# Tuning a nanobody against a GFA family protein

The target is a GFA family protein from Pseudomonadota.

Target sequence: MLTGSCHCGRLNWRFDGAPHEATICNCSVCRRYGVIWIYGYEADGVSVTGDSRIYKTDRARLEFHFCPDCGCITAWRMAEATADGRRRMAVNLRLTEDQDVIRTIPLGRYDGLHETGEMKRDGRMVADLMP

Starting nanobody, numbered sequentially along the chain: EVQLVESGGGLVQPGGSLRLSCAASGSTFSWPDMAWYRQAPGKGRELVAGIDFQNKPYYADSVKGRFTISRDNAKNTLYLQMNSLRPEDTAVYYCAFDPIGPPDHDDYIYWGQGTLVTVSS

Folding the sequences together gives this model.
Amino acid sequence: MLTGSCHCGRLNWRFDGAPHEATICNCSVCRRYGVIWIYGYEADGVSVTGDSRIYKTDRARLEFHFCPDCGCITAWRMAEATADGRRRMAVNLRLTEDQDVIRTIPLGRYDGLHETGEMKRDGRMVADLMP
Amino acid sequence: EVQLVESGGGLVQPGGSLRLSCAASGSTFSWPDMAWYRQAPGKGRELVAGIDFQNKPYYADSVKGRFTISRDNAKNTLYLQMNSLRPEDTAVYYCAFDPIGPPDHDDYIYWGQGTLVTVSS
Repeated sequence: MLTGSCHCGRLNWRFDGAPHEATICNCSVCRRYGVIWIYGYEADGVSVTGDSRIYKTDRARLEFHFCPDCGCITAWRMAEATADGRRRMAVNLRLTEDQDVIRTIPLGRYDGLHETGEMKRDGRMVADLMP
Repeated sequence: EVQLVESGGGLVQPGGSLRLSCAASGSTFSWPDMAWYRQAPGKGRELVAGIDFQNKPYYADSVKGRFTISRDNAKNTLYLQMNSLRPEDTAVYYCAFDPIGPPDHDDYIYWGQGTLVTVSS
């Protein structure tokens, strides 16, 4: 189980189990936030607590949740449920205090810029994005 | 670019079986949500079966117990085994892939061209 929080402590997330992959995305939003995502389903292994503010463009499927006080991007959540009634959700792995534990998680690459989705892995791990 | 090609449709008698395949190219499919939909004449598309990025299958009530969804990530192929077919299963069946992760602002669910299944005596 992993936990994370925004810098001021007002937003917190919980991720049950161990993530097998951490994803980076090159889309205009994700590159500006500099975020590393771990994926799940809302209330089914992934949860966020605290009062967040939402950023969502008119056409986007995703709601980006950030702390209104310290600005940390904490999660995204799909605006609509998938066909099975669950909502896809991701939390920002950078917010965990368990920084040593996450270093060996393999990186997934997601091409949001060209909308081609998951890319082949290049052998990097989370540690390669950290000092 | 993801491209999806369905195959395995055809004419079958009630009570028969068919196996649909959806071959994918252009990306890895080990973690997208994947599904089969169908569209009967004069009706909208409806979910038949899906498999989530964690390999957990789910089914529409109308096919539960008769249909089995599976995937082979090494072959980038999604399957639908359809047993105990009924005339009301007659439809064009579509493979759909919904990648996990944020698209910038355009919604994209990838669809195949479809394969026709006809169940009639």

All structures and effects on binding described here are a model's predictions, not measurements.

## Design 1: W31T and D104F

How does the starting nanobody respond to W31T in CDR1 and D104F in CDR3?

Result: The calculation disfavors the pair and finds no reliable binding arrangement. Originally, W31 lies against target Y39 and Y110 and hydrogen-bonds to E118, while D104 only grazes the target. Threonine may be too small to replace the ring, but either substitution could be responsible.

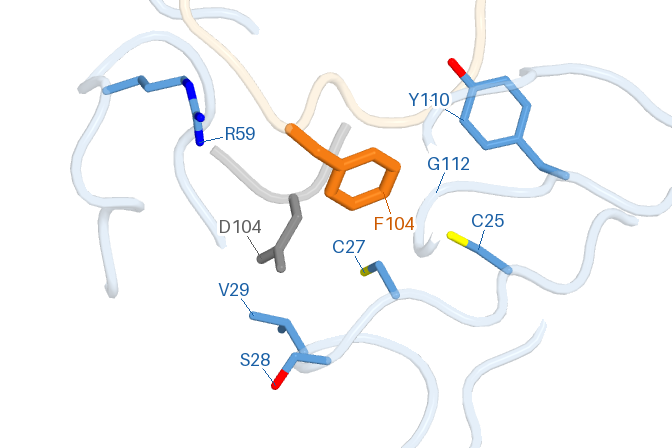
D104F near target C27, S28 and V29, with the old side chain gray, the new one orange and target residues blue. Only one of the repeated predictions is pictured each time, with dashes for its possible hydrogen bonds; only those that persist from model to model count as bonds in the text.

## Design 2: T28S, D98L and I100V

What about T28S in CDR1, with D98L and I100V in CDR3?

Result: This is a poorer predicted binder, with no dependable placement. Leucine cannot reproduce D98's salt bridges to target R61 and R88, a plausible cost. Valine also shortens a side chain that rests on target Y39 and R88. The starting nanobody remains the template.

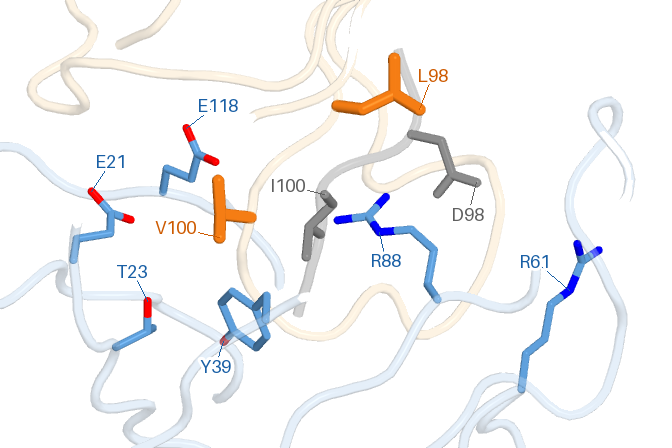
I100V and D98L near target Y39, R61 and R88.

## Design 3: T28S and P103A

What if T28S is paired with P103A in CDR3?

Result: The calculation favors this design, which becomes the template. Binder S28 settles against target E118, which threonine only brushed. Unlike the proline, A103 holds contact with target G112 and E115, and binder D104 gains a backbone hydrogen bond to G112. Removing proline's constraint may let the loop fit more closely.

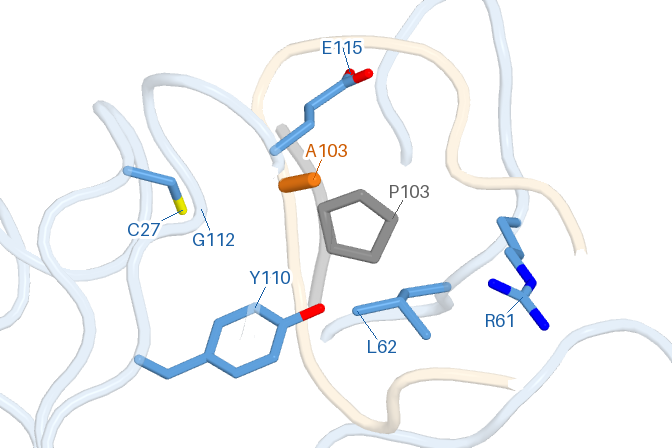
P103A near target G112 and E115.

## Design 4: I100Y and P102R

How do the larger side chains of I100Y and P102R fare in CDR3?

Result: Predicted binding is far poorer, and the model cannot place the nanobody with confidence. In the template, I100 touches target R88, and P102 nestles among target C25, C30, L62, F64 and W76. That largely nonpolar patch probably suits a long, charged arginine badly, though tyrosine may also crowd the site.

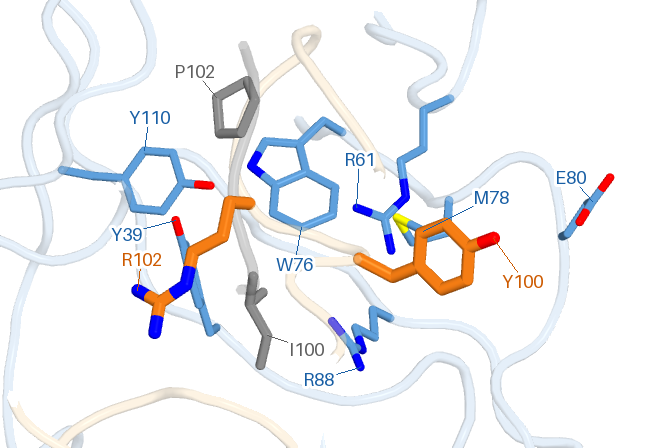
P102R and I100Y laid onto the earlier design's pose, near target Y39, W76 and R88.

## Design 5: F53M, Y58H and P102Y

What follows from F53M and Y58H in CDR2, plus P102Y?

Result: The combination is disfavored by the calculation. M53 preserves phenylalanine's contacts with target Y39, G40 and Y41, but H58 loses tyrosine's contact with target D84. Y102 leaves proline's patch for target Y110, G112 and E115, and D104's backbone bond to G112 disappears. The bulky ring may be displacing the loop.

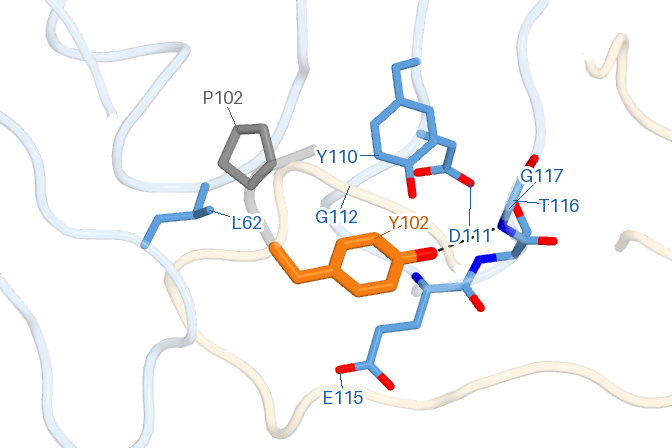
P102Y near target Y110, G112 and E115.

## Design 6: W31L, G101P and P102S

How does W31L do alongside G101P and P102S?

Result: A better predicted binder emerges and takes over as the template. L31 retains tryptophan's contacts with target Y39 and E118. P101 lies against target R61, L62 and M78, where glycine made only glancing contacts. S102 leaves the nonpolar patch and hydrogen-bonds to the target's G112 backbone, while binder A103 reaches target V29 and F64. Shifting the proline plausibly improves the loop's fit.

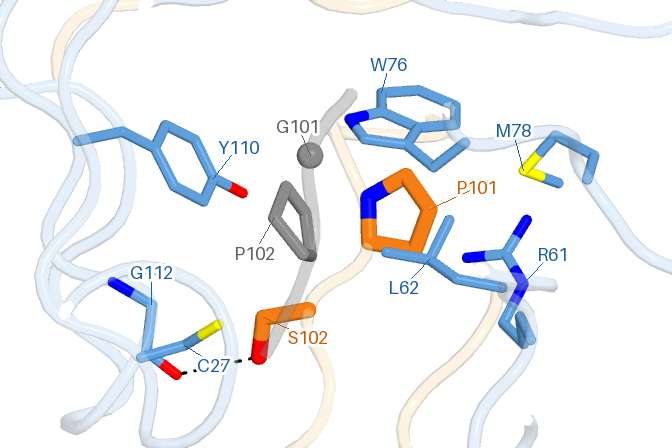
P102S and G101P near target L62, M78 and G112.

## Design 7: F29M and S30H

What do F29M and S30H do in CDR1?

Result: Both are carried forward, as the calculation favors the pair. H30 keeps a hydrogen bond to target E118, as serine had, and adds one to target E21. Its longer polar side chain seems suited to spanning these acids. M29 makes no lasting contact, and phenylalanine made little.

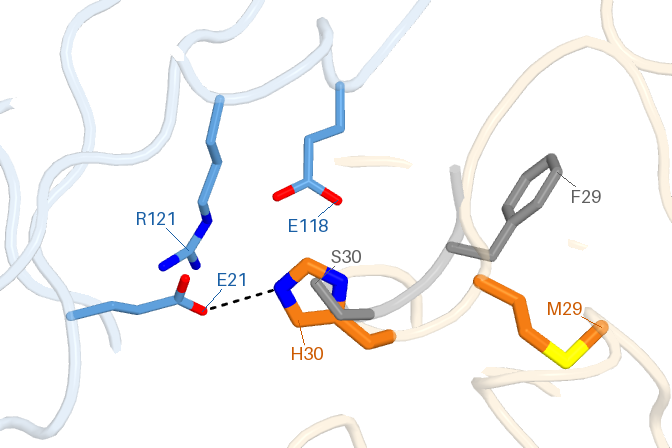
S30H and F29M near target E21 and E118.

## Design 8: L31G and H105S

What happens when L31G and H105S trim CDR1 and CDR3?

Result: Predicted binding weakens. G31 gives up leucine's packing against target Y39. S105 still touches target E115 but loses histidine's contact with H114 and its hydrogen bond to the L113 backbone. CDR1 also loses hydrogen bonds to target E21 and E118. Both smaller residues probably leave useful surface uncovered.

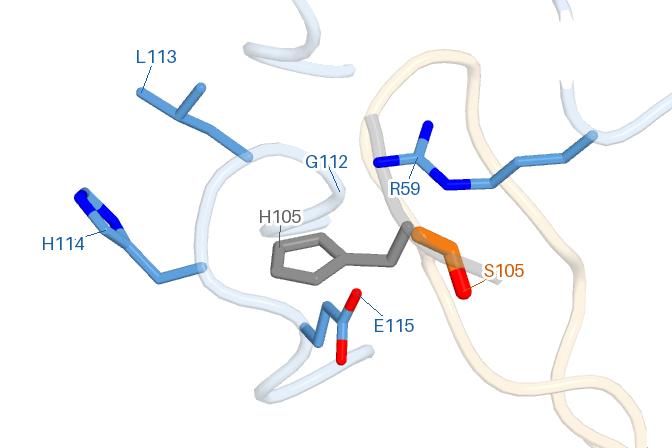
H105S near target L113, H114 and E115.

## Design 9: P32A, K56R and Y108N

How does the template take P32A, K56R and Y108N, one in each CDR?

Result: The trio is favored by the calculation and forms the new template. R56 makes a salt bridge to target D44 that lysine lacked, although it too sits near positively charged target R86. A32, like proline, only skims target R88, and N108 gives up tyrosine's contact with target R61. The salt bridge is a plausible but untested explanation.

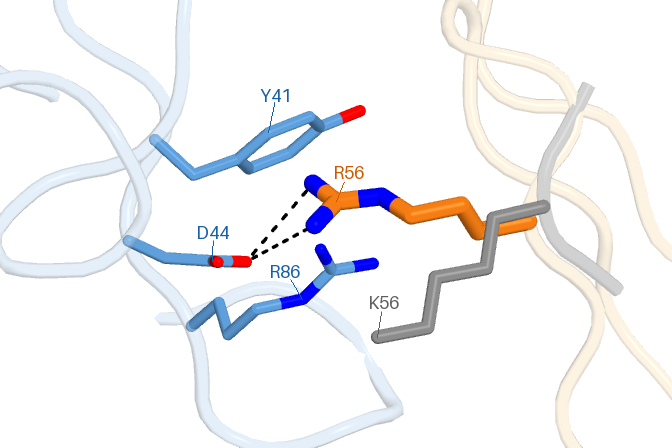
K56R near target D44 and R86.

## Design 10: D106P and D107K

What comes of replacing acids in CDR3 through D106P and D107K?

Result: Predicted binding is essentially unchanged, so the template stays. P106 touches target R59 without aspartate's salt bridge. K107 removes D107's like-charge approach to target E115 and just grazes R61. The loss and the relief may cancel, or both may be minor.

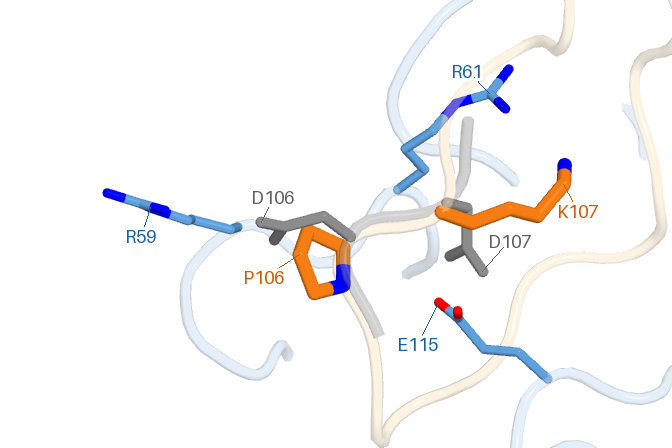
D106P and D107K near target R59, R61 and E115.

## Design 11: F53I and P99Y

How do F53I in CDR2 and P99Y in CDR3 compare with the template?

Result: They give a poorer predicted binder. I53 holds target Y41 but loses phenylalanine's contacts with Y39 and G40, perhaps because a branched side chain covers this strand less well. Y99 keeps proline's backbone hydrogen bond to target R88, while binder P101 slips off target W76.

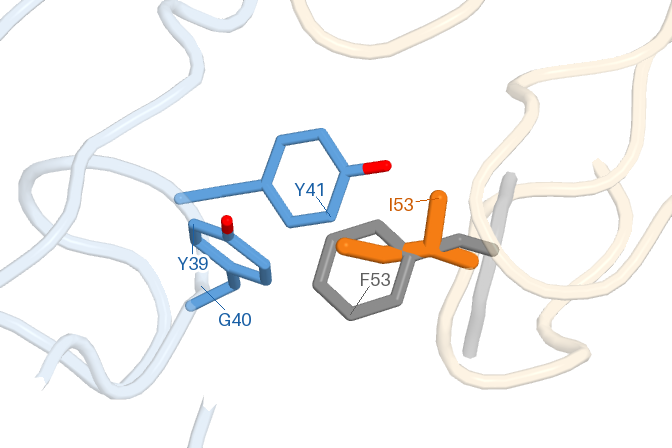
F53I near target Y39, G40 and Y41.

## Design 12: Q54W and D104Q

What is the effect of Q54W in CDR2 with D104Q in CDR3?

Result: The calculation disfavors this design. W54 extends glutamine's contact with target Y41 to F15 and G40. Q104 retains aspartate's hydrogen bonds to target S28 and also touches L113. These contacts do not explain the decline.

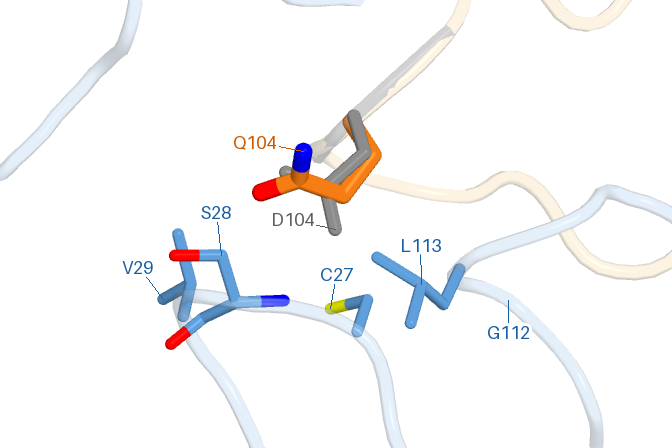
D104Q near target C27, S28 and L113.

## Design 13: G26N and P101H

What changes with G26N in CDR1 and P101H in CDR3?

Result: The calculation has no clear preference, and the template is retained. N26, like glycine, hardly meets target T116. H101 keeps proline's contacts with target L62 and M78 but not W76. Binder D98 loses its salt bridge to target R61, possibly offset by a new hydrogen bond from binder D107 to that residue's backbone.

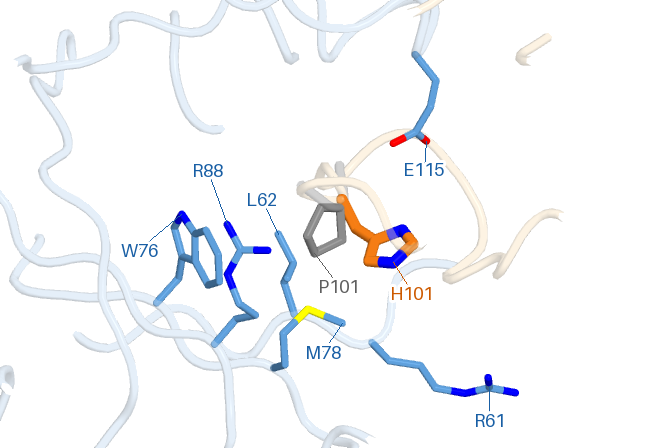
P101H near target L62, W76 and M78.

## Design 14: Q54I and A103Y

Where do Q54I in CDR2 and A103Y in CDR3 lead?

Result: This is a poorer predicted binder. I54 adds target Y39 to glutamine's Y41 contact. Y103 keeps target V29 and F64 and trades alanine's backbone hydrogen bond to T57 for a bond to Y55. Binder S28 loses its hydrogen bond to target E118, so the added bulk may shift the nanobody.

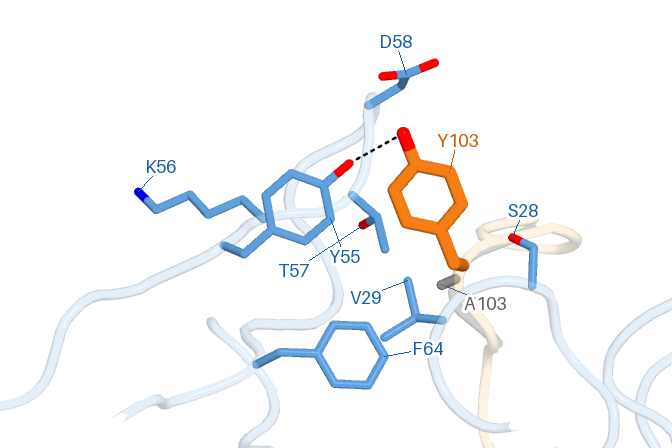
A103Y near target V29, Y55, T57 and F64.

## Design 15: D52F and D106E

What does the model make of D52F in CDR2 and D106E in CDR3?

Result: The pair is disfavored. F52 touches target Y39, Y41 and R88 but forfeits aspartate's salt bridge to R86, and binder F53 loses its backbone bond to target Y41. E106 touches target R59 without a salt bridge. Since design 10 tolerates that loss, D52F is the likelier cause.

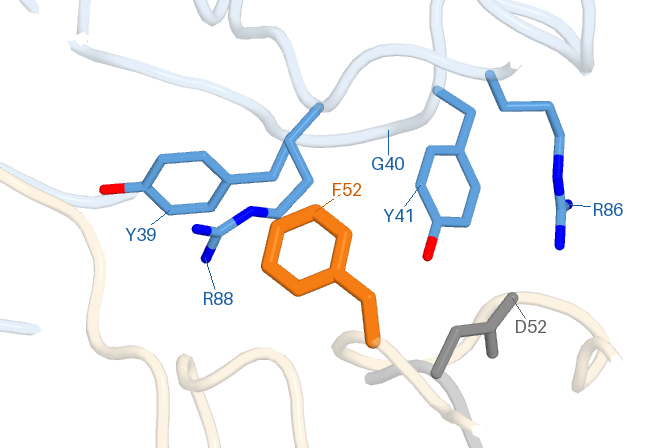
D52F near target Y41, R86 and R88.

## What the predictions favor

Design 9 is the best overall, a far better predicted binder than the start, with a confidently modelled interface.

Its sequence: EVQLVESGGGLVQPGGSLRLSCAASGSSMHLADMAWYRQAPGKGRELVAGIDFQNRPYYADSVKGRFTISRDNAKNTLYLQMNSLRPEDTAVYYCAFDPIPSADHDDNIYWGQGTLVTVSS

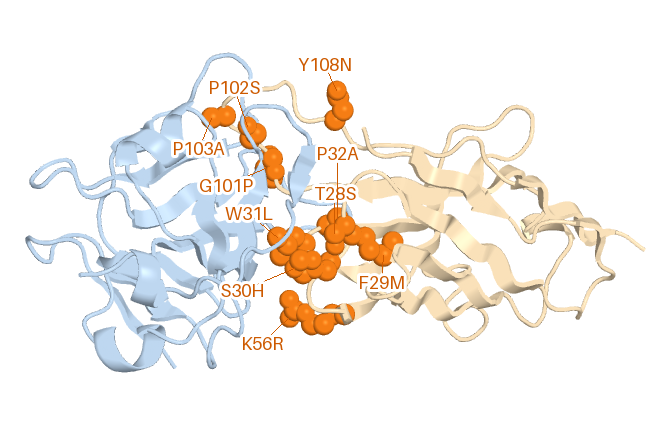
The final complex, with the target pale blue, the binder pale orange and side chains that differ from the start as orange spheres.

Because substitutions come in groups, preferences at single positions are inferences. The predictions favor binder acids at 33, 52 and 98 facing target R88, R86 and R61, and arginine at 56 facing target D44. Target E21 and E118 suit polar partners, here binder S28 and H30. Target Y39 and Y41 are covered by a sizeable nonpolar residue at binder 31 and an aromatic ring at 53.

In CDR3, the calculation favors nonpolar I100 and P101 against the target surface around W76, then compact S102 and A103, with D104 and H105 hydrogen-bonding to target S28 and L113.

The changes to avoid are those found in disfavored designs: bulky residues at binder 102 or 103, large hydrophobic ones at 54, very small ones at 31, and loss of the acid at 52 or 98. Extra contacts alone do not make a better predicted binder.